Mutations in a minibinder designed against a Brevibacillus DUF2007 protein

The target is a DUF2007 domain-containing protein from Brevibacillus, and the sequence used here may represent a single domain of it.

Target sequence: MAAIIALFRDEQEAQQVIRQLVLESAIQSITFLHGHDHHAMPGHPDSSISDALHRQGFAAEQCASCMQALGDGRAAVLLECDDAADMLVALHSYGVRNYHMA

Starting binder, 73 residues: MELSEEEKRKVIKFMIDIMRTILEDSKSEEEADAMFEQVLDHLEKRLGLSPEFVEILKEQYRELKAAFREAKQ

Predicted starting complex, target first:
């Protein structure tokens, strides 16, 4: 099982690409990451996402990159698959260059 | 079965993009090398790449890896 975070300009782009990847690749899990649900709370808006990414094996720098993208209003999608190399090839064939591998 | 010269050029360009991303995102050179080998193996099998072309791609990877090391000094 491999984990990849793919970063997109917005959720519309993310949805368009993910729809195609699902048709062409063996994806085990797709999780759209949203940084919005801590909007009312003091002080720790992103800890549950960051903790989950860390548990998936992403380095601190990779987690920070993802959280920065979400803070900028971009979209991030967590992909879990059995074959990371196949997923990288698929991502690149759709022009996705911003991603992190666990 | 055999790739045309234009098809080879497209594969090289595609692979260089993947190589750059692997080198930028990997936590170590060992991790980058392992991912590159897996990607190359997948493409070799799917496209029927000749051993000679596979060696060209490996050489391109070695050159790009050396350039990444130099940029990090």
């Amino acid at each position: 099982m491999a984990a990849i975070i793919a970063l997109f300009r917005d959720e519309q782009e993310a949805q368009q690409v993910i729809r195609q990847l699902v048709l062409e690749s063996a994806i085990q899990s797709i999780t759209f990451l949203h940084g919005h649900d801590h909007h009312a709370m003091p002080g720790h808006p992103d800890s549950s996402i960051s903790d989950a990414l860390h548990r998936q094996g992403f380095a601190a720098e990779q987690c920070a990159s993802c959280m920065q993208a979400l803070g900028d209003g971009r979209a991030a999608v967590l992909l879990e698959c059995d074959d990371a190399a196949d997923m990288l090839v698929a991502l690149h064939s759709y022009g996705v260059r911003n991603y992190h591998m666990a | 079965m055999e790739l045309s010269e234009e098809e080879k050029r497209k594969v090289i360009k595609f692979m260089i993009d993947i190589m750059r991303t692997i080198l930028e995102d990997s936590k170590s050179e060992e991790e980058a090398d392992a991912m590159f080998e897996q990607v190359l193996d997948h493409l070799e099998k799917r496209l029927g790449l000749s051993p000679e072309f596979v060696e060209i791609l490996k050489e391109q990877y070695r050159e790009l890896k050396a350039a990444f090391r130099e940029a990090k000094q």

The site on the target includes a helical stretch bearing A84, A85, D86, L88, V89, H92 and S93, and a strand bearing Y99, H100 and M101. Helical Q62 and the loop residues G57, D83, R97 and A102 complete it. The binder faces this surface with its first two helices and the loop between them. All structures and effects on binding described here are computed, with no experimental measurement behind them. Each design is made from and compared with the working design, meaning the best one found up to that point.

The mutation D25L, at the end of the binder's first helix, decreases predicted affinity. The aspartate hydrogen bonds to target Q62, H100 and the backbone of M101, and also rests against H100 and M101. Leucine is similar in size but cannot form side-chain hydrogen bonds, which probably explains why the model no longer places the binder with confidence.

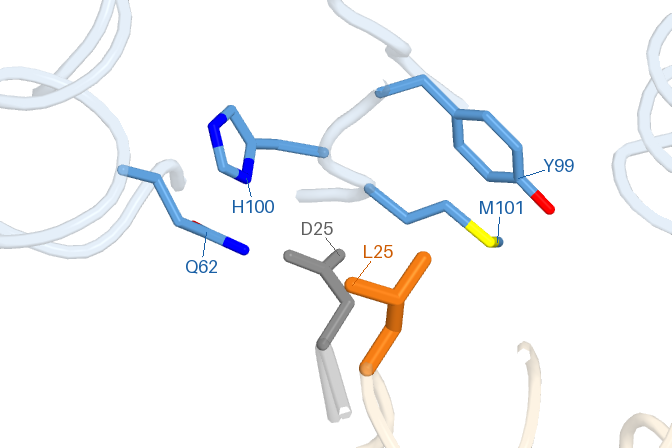
D25L beside target Q62, Y99, H100 and M101, with the old side chain in gray, the new one in orange and target residues in blue. Here and below, any dashes link polar atoms that lie close in one sampled model; the discussion ignores those that don't recur across predictions.

V39R, in the second helix, makes a much poorer predicted binder. The valine lies against target A85, and with arginine there is no reliable model of the complex. A long, charged side chain is presumably hard to accommodate where a helix sits close to a small nonpolar residue.

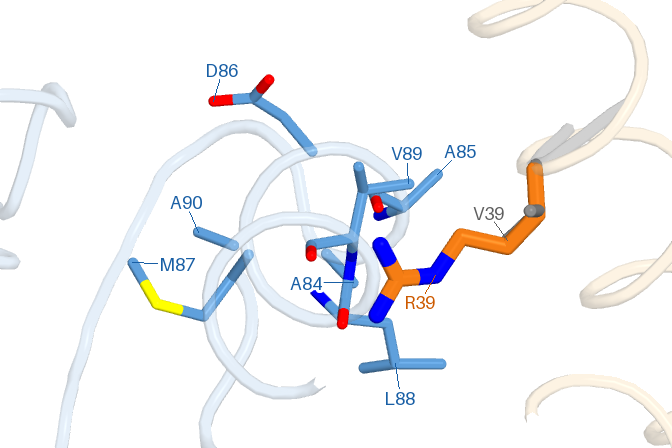
V39R laid onto the earlier design's pose, with target residues A84 to A90.

D25E, in the first helix, scores above the starting sequence and becomes the working design. Glutamate keeps the aspartate's hydrogen bonds to target Q62, H100 and the M101 backbone, while elsewhere binder M35 loses contact with target M101 and binder L43 with target V89. These contacts do not explain the gain, although the longer side chain may reach the same partners with less strain.

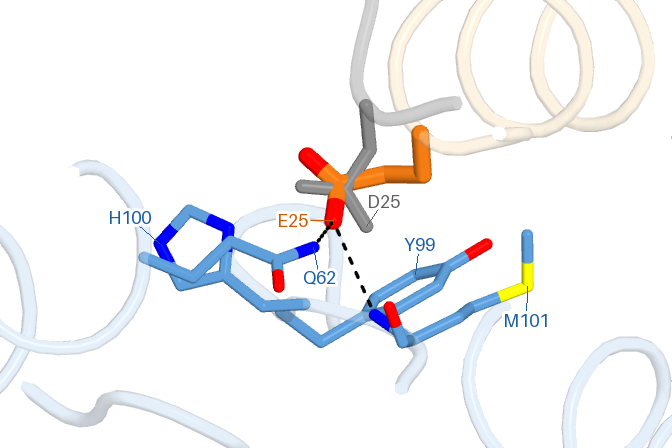
D25E with target Q62, Y99, H100 and M101.

With S26P, in the loop after the first helix, predicted affinity decreases sharply. The serine only grazes target M101, yet the proline variant has no dependable bound arrangement. Proline restricts the backbone and lacks an amide hydrogen, so it may distort the turn and displace the neighboring E25.

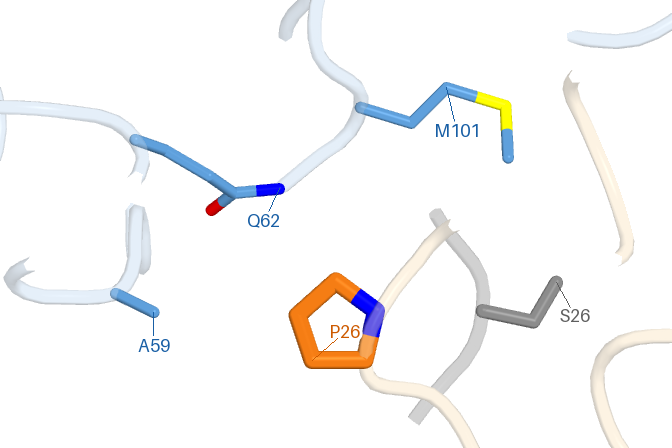
S26P superimposed on the earlier design's pose, near target A59, Q62 and M101.

I18H, in the middle of the first helix, is computed to be strongly unfavorable. Isoleucine sits against target V89 and H92, whereas the histidine variant cannot be positioned with any certainty. A flat, polar ring is likely a poor substitute for a branched hydrocarbon on this largely nonpolar patch.

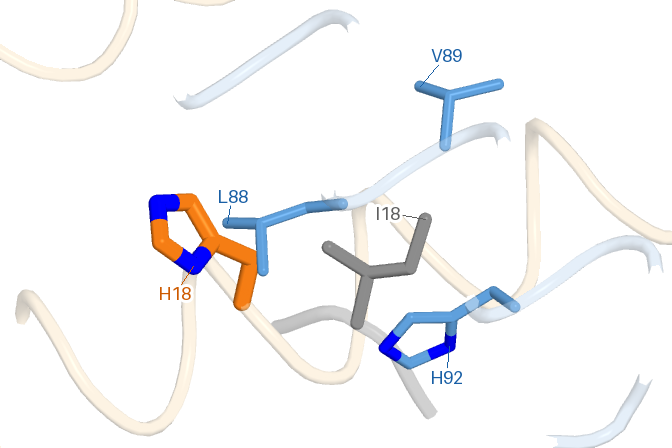
I18H with target L88, V89 and H92.

The next design combines F14Y and I18V, a turn apart on the first helix, and scores far below the working design. Both original residues contact target V89 and H92, and how the double mutant would sit is unresolved. Tyrosine adds a hydroxyl that may be costly to bury, and valine removes a carbon from the packing. Neither is tested alone, so the loss cannot be assigned to one of them.

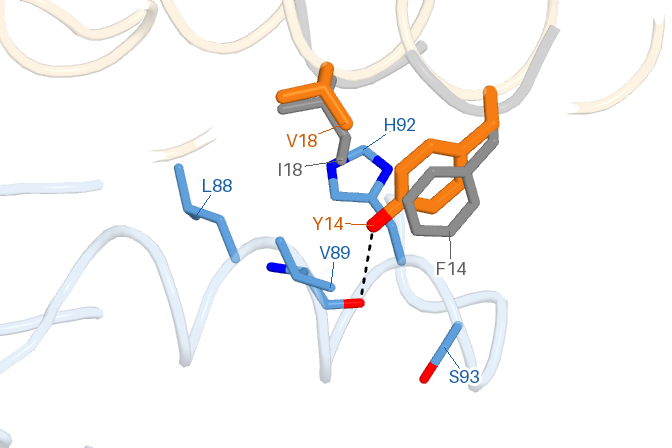
F14Y and I18V with target L88, V89, H92 and S93.

F14V, at the same aromatic position, leaves the binder much less likely to bind, by the model. The phenylalanine ring covers target V89 and H92, and without it no trustworthy complex emerges. Valine is also nonpolar, which suggests that size and shape matter here in addition to hydrophobicity.

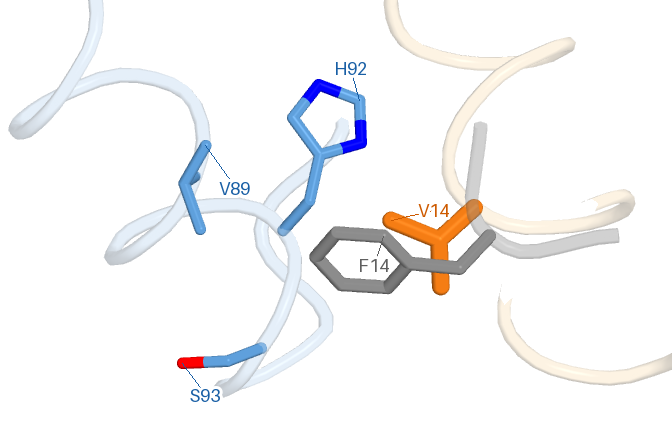
F14V with target V89, H92 and S93.

For Q38F, in the second helix, the predicted affinity is greatly decreased. The glutamine makes only a glancing contact with target A85, and the variant's placement is uncertain. So slight a contact does not account for the loss, though a rigid aromatic ring might crowd the edge of the interface.

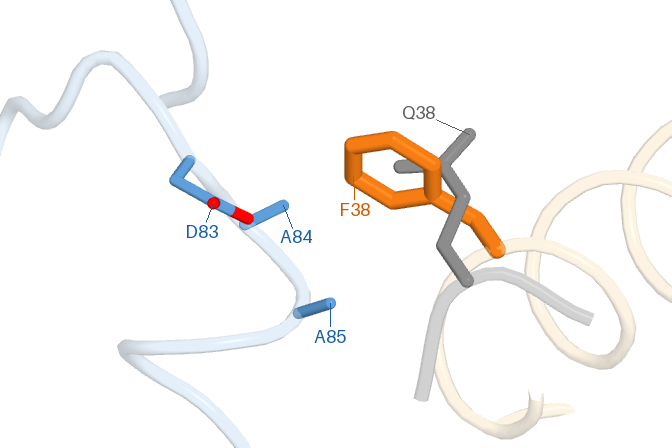
Q38F with target D83, A84 and A85.

D17N, in the first helix, is a far poorer predicted binder. The aspartate forms a salt bridge with target R97, while asparagine merely lies against that arginine. Because the two side chains have nearly the same shape, the negative charge appears to be what this position contributes.

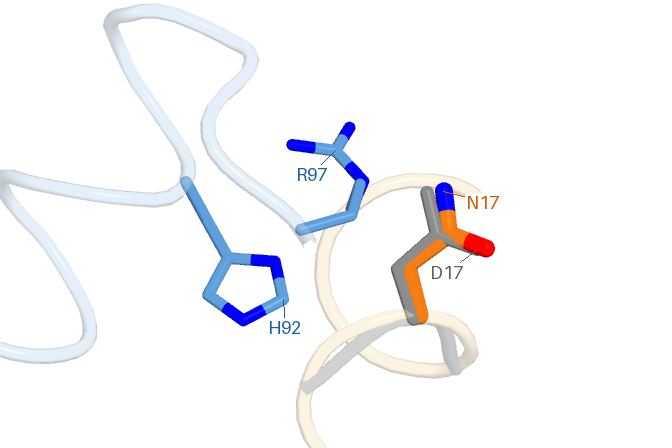
D17N with target H92 and R97.

T21N, a turn further along the first helix, increases predicted affinity and joins D25E in the working design. Threonine simply rests on target Y99. Asparagine preserves that contact and adds hydrogen bonds to target H92, Y99 and the backbone of R97. Its amide can both donate and accept hydrogen bonds, which plausibly suits a spot where polar groups from the target's helix, loop and strand converge.

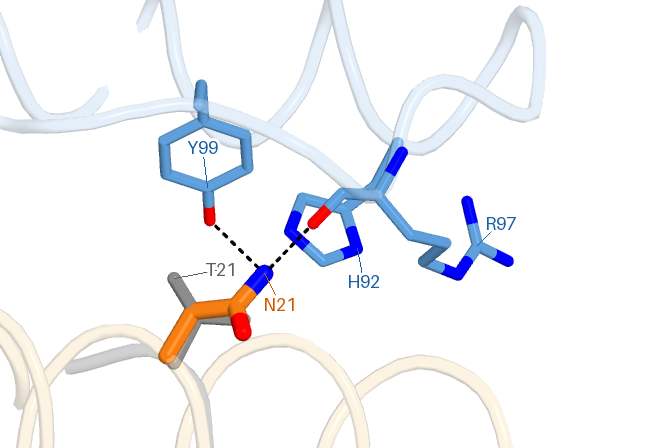
T21N with target H92, R97 and Y99.

R46L, late in the second helix, is computed to be highly unfavorable. The arginine forms a salt bridge with target D86, and leucine makes no persistent contact with the target. The shorter, uncharged side chain probably has neither the reach nor the chemistry to hold this acidic part of the site.

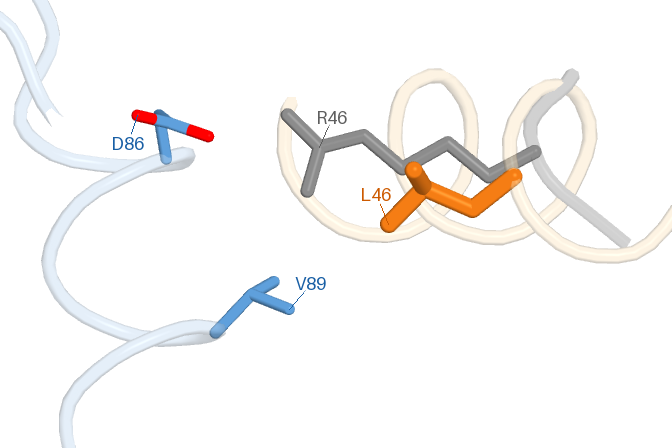
R46L with target D86 and V89.

H42Y, also in the second helix, scores far below the working design. Histidine hydrogen bonds to target D83 and lies against A85 and D86. Tyrosine instead hydrogen bonds to D86 and contacts D86 and V89. Binder L43 regains its contact with target V89, but binder R46 loses its salt bridge with D86. The larger ring may displace the arginine, at a cost that the new contacts do not repay.

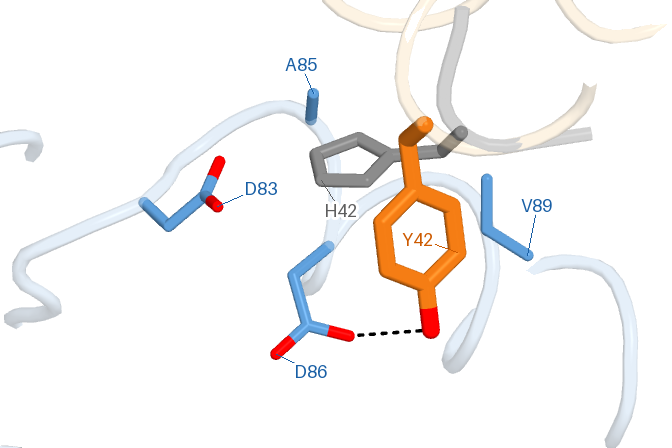
H42Y with target D83, A85, D86 and V89.

H42N, at the same position, leaves predicted affinity essentially unchanged, and the working design keeps its histidine. Asparagine trades the histidine's hydrogen bond to target D83 and its packing against A85 and D86 for a hydrogen bond to D86. Like tyrosine it gives up D83, so that loss alone is unlikely to explain the tyrosine result. The surviving R46 salt bridge is the more telling difference.

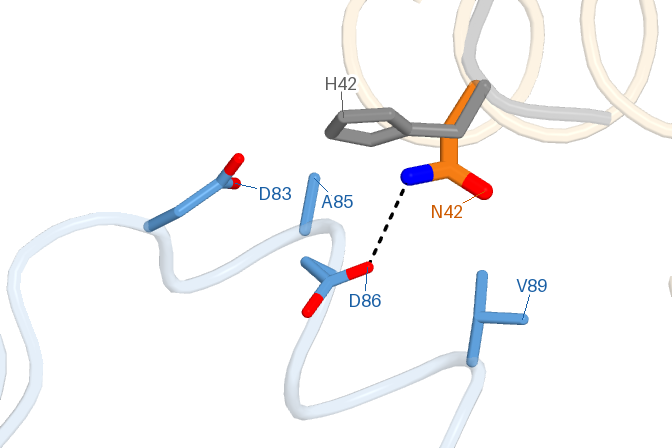
H42N with target D83, A85, D86 and V89.

K27E, in the loop between the first two helices, makes the design less likely to bind, by the model. Lysine hydrogen bonds to the backbone of target G57, which glutamate only brushes. A lysine amine can donate to a backbone carbonyl and a carboxylate cannot, a likely reason for the decrease.

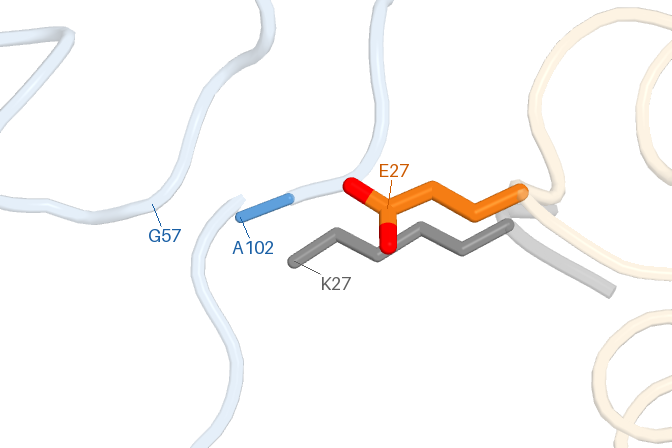
K27E with target G57 and A102.

M35L and H42K, introduced together in the second helix, give a better predicted binder, and both enter the working design. Leucine retains the methionine's contacts with target A84, A85 and L88 and also reaches M101. Lysine still lies against target A85 and D86, and replaces the histidine's hydrogen bond to D83 with a salt bridge. Fuller nonpolar packing and an added charge pair could each help, but no design separates their contributions.

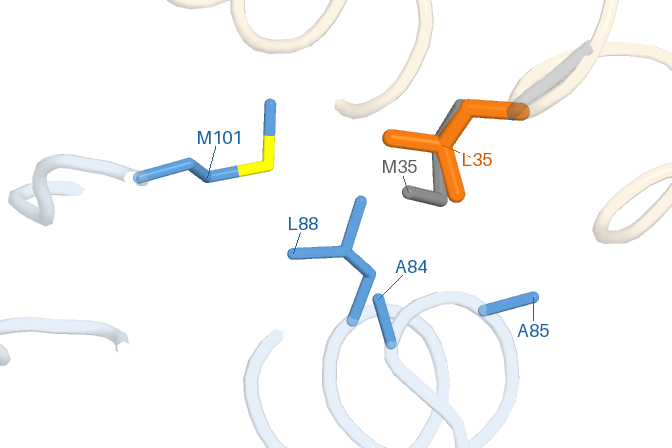
M35L with target A84, A85, L88 and M101.

I56V, in the third helix, scores about level with the working design and is not carried forward. Neither isoleucine nor valine has a lasting contact with the target, and a conservative change away from the interface appears to be tolerated.

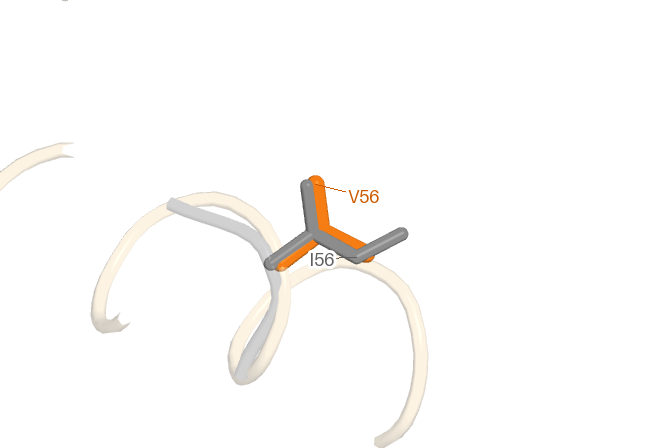
I56V, with no target residue close enough to be drawn.

With K42Y, in the second helix, predicted affinity decreases, so the lysine stays. Its salt bridge with target D83 and its contacts with A85 and D86 give way to a tyrosine resting on V89. Binder R46 again loses its salt bridge with target D86. Seeing this in both tyrosine designs supports the inference that the bulky ring interferes with the neighboring charge pair.

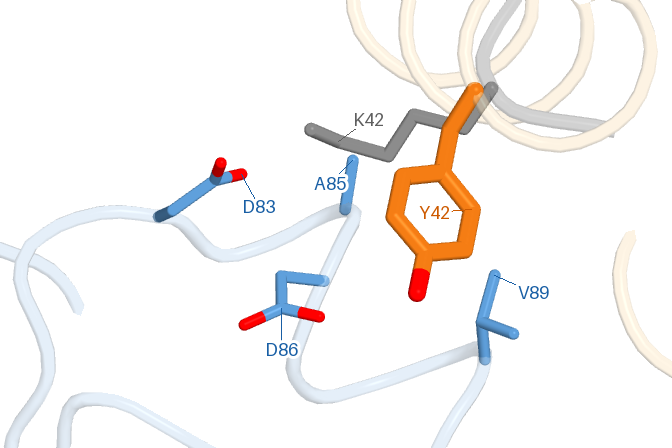
K42Y with target D83, A85, D86 and V89.

The best design overall carries T21N, D25E, M35L and H42K. It scores far above the starting sequence, and its interface is predicted with confidence.

Final binder sequence: MELSEEEKRKVIKFMIDIMRNILEESKSEEEADALFEQVLDKLEKRLGLSPEFVEILKEQYRELKAAFREAKQ

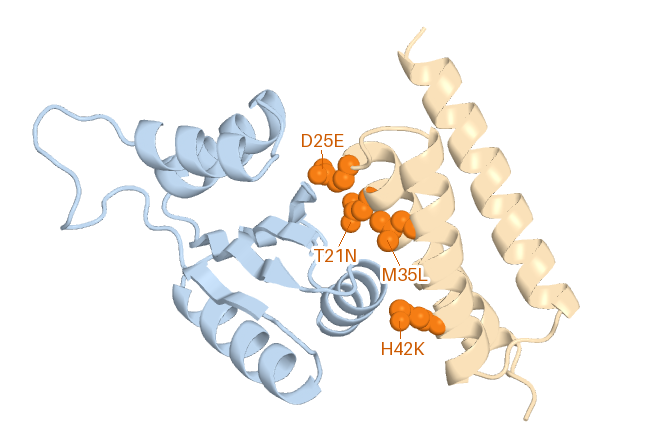
The whole final complex, with the target in pale blue, the binder in pale orange and side chains that differ from the start as orange spheres.

For this target, the predictions favor a nonpolar center flanked by well-matched polar groups. Binder F14 and I18 cover the region of target V89 and H92, I22 meets L88, L35 spans A84, A85, L88 and M101, and V39 sits on A85. The modelled preference is for a large nonpolar ring at 14 and aliphatic side chains at 18 and 39. Position 22 is never varied, and leucine at 35 is supported only in combination with lysine at 42.

Along the target's strand and the adjoining loop, the predictions favor a negative charge at binder position 17 for R97, asparagine at 21 for H92, Y99 and the R97 backbone, and glutamate at 25 for Q62, H100 and the M101 backbone. On the acidic side, the best design uses K42 and R46 to pair with target D83 and D86, respectively. Lysine is also preferred to glutamate at 27, although its bond to target G57 is not among the final contacts.

The changes to avoid, by the model, are a small side chain at 14, histidine at 18, arginine at 39, and loss of the charge at 17, 25 or 46. Phenylalanine at 38, tyrosine at 42 and proline at 26 are likewise disfavored, and the results at 26 and 38 show that a position can matter to the predicted interface even when it makes little contact with the target.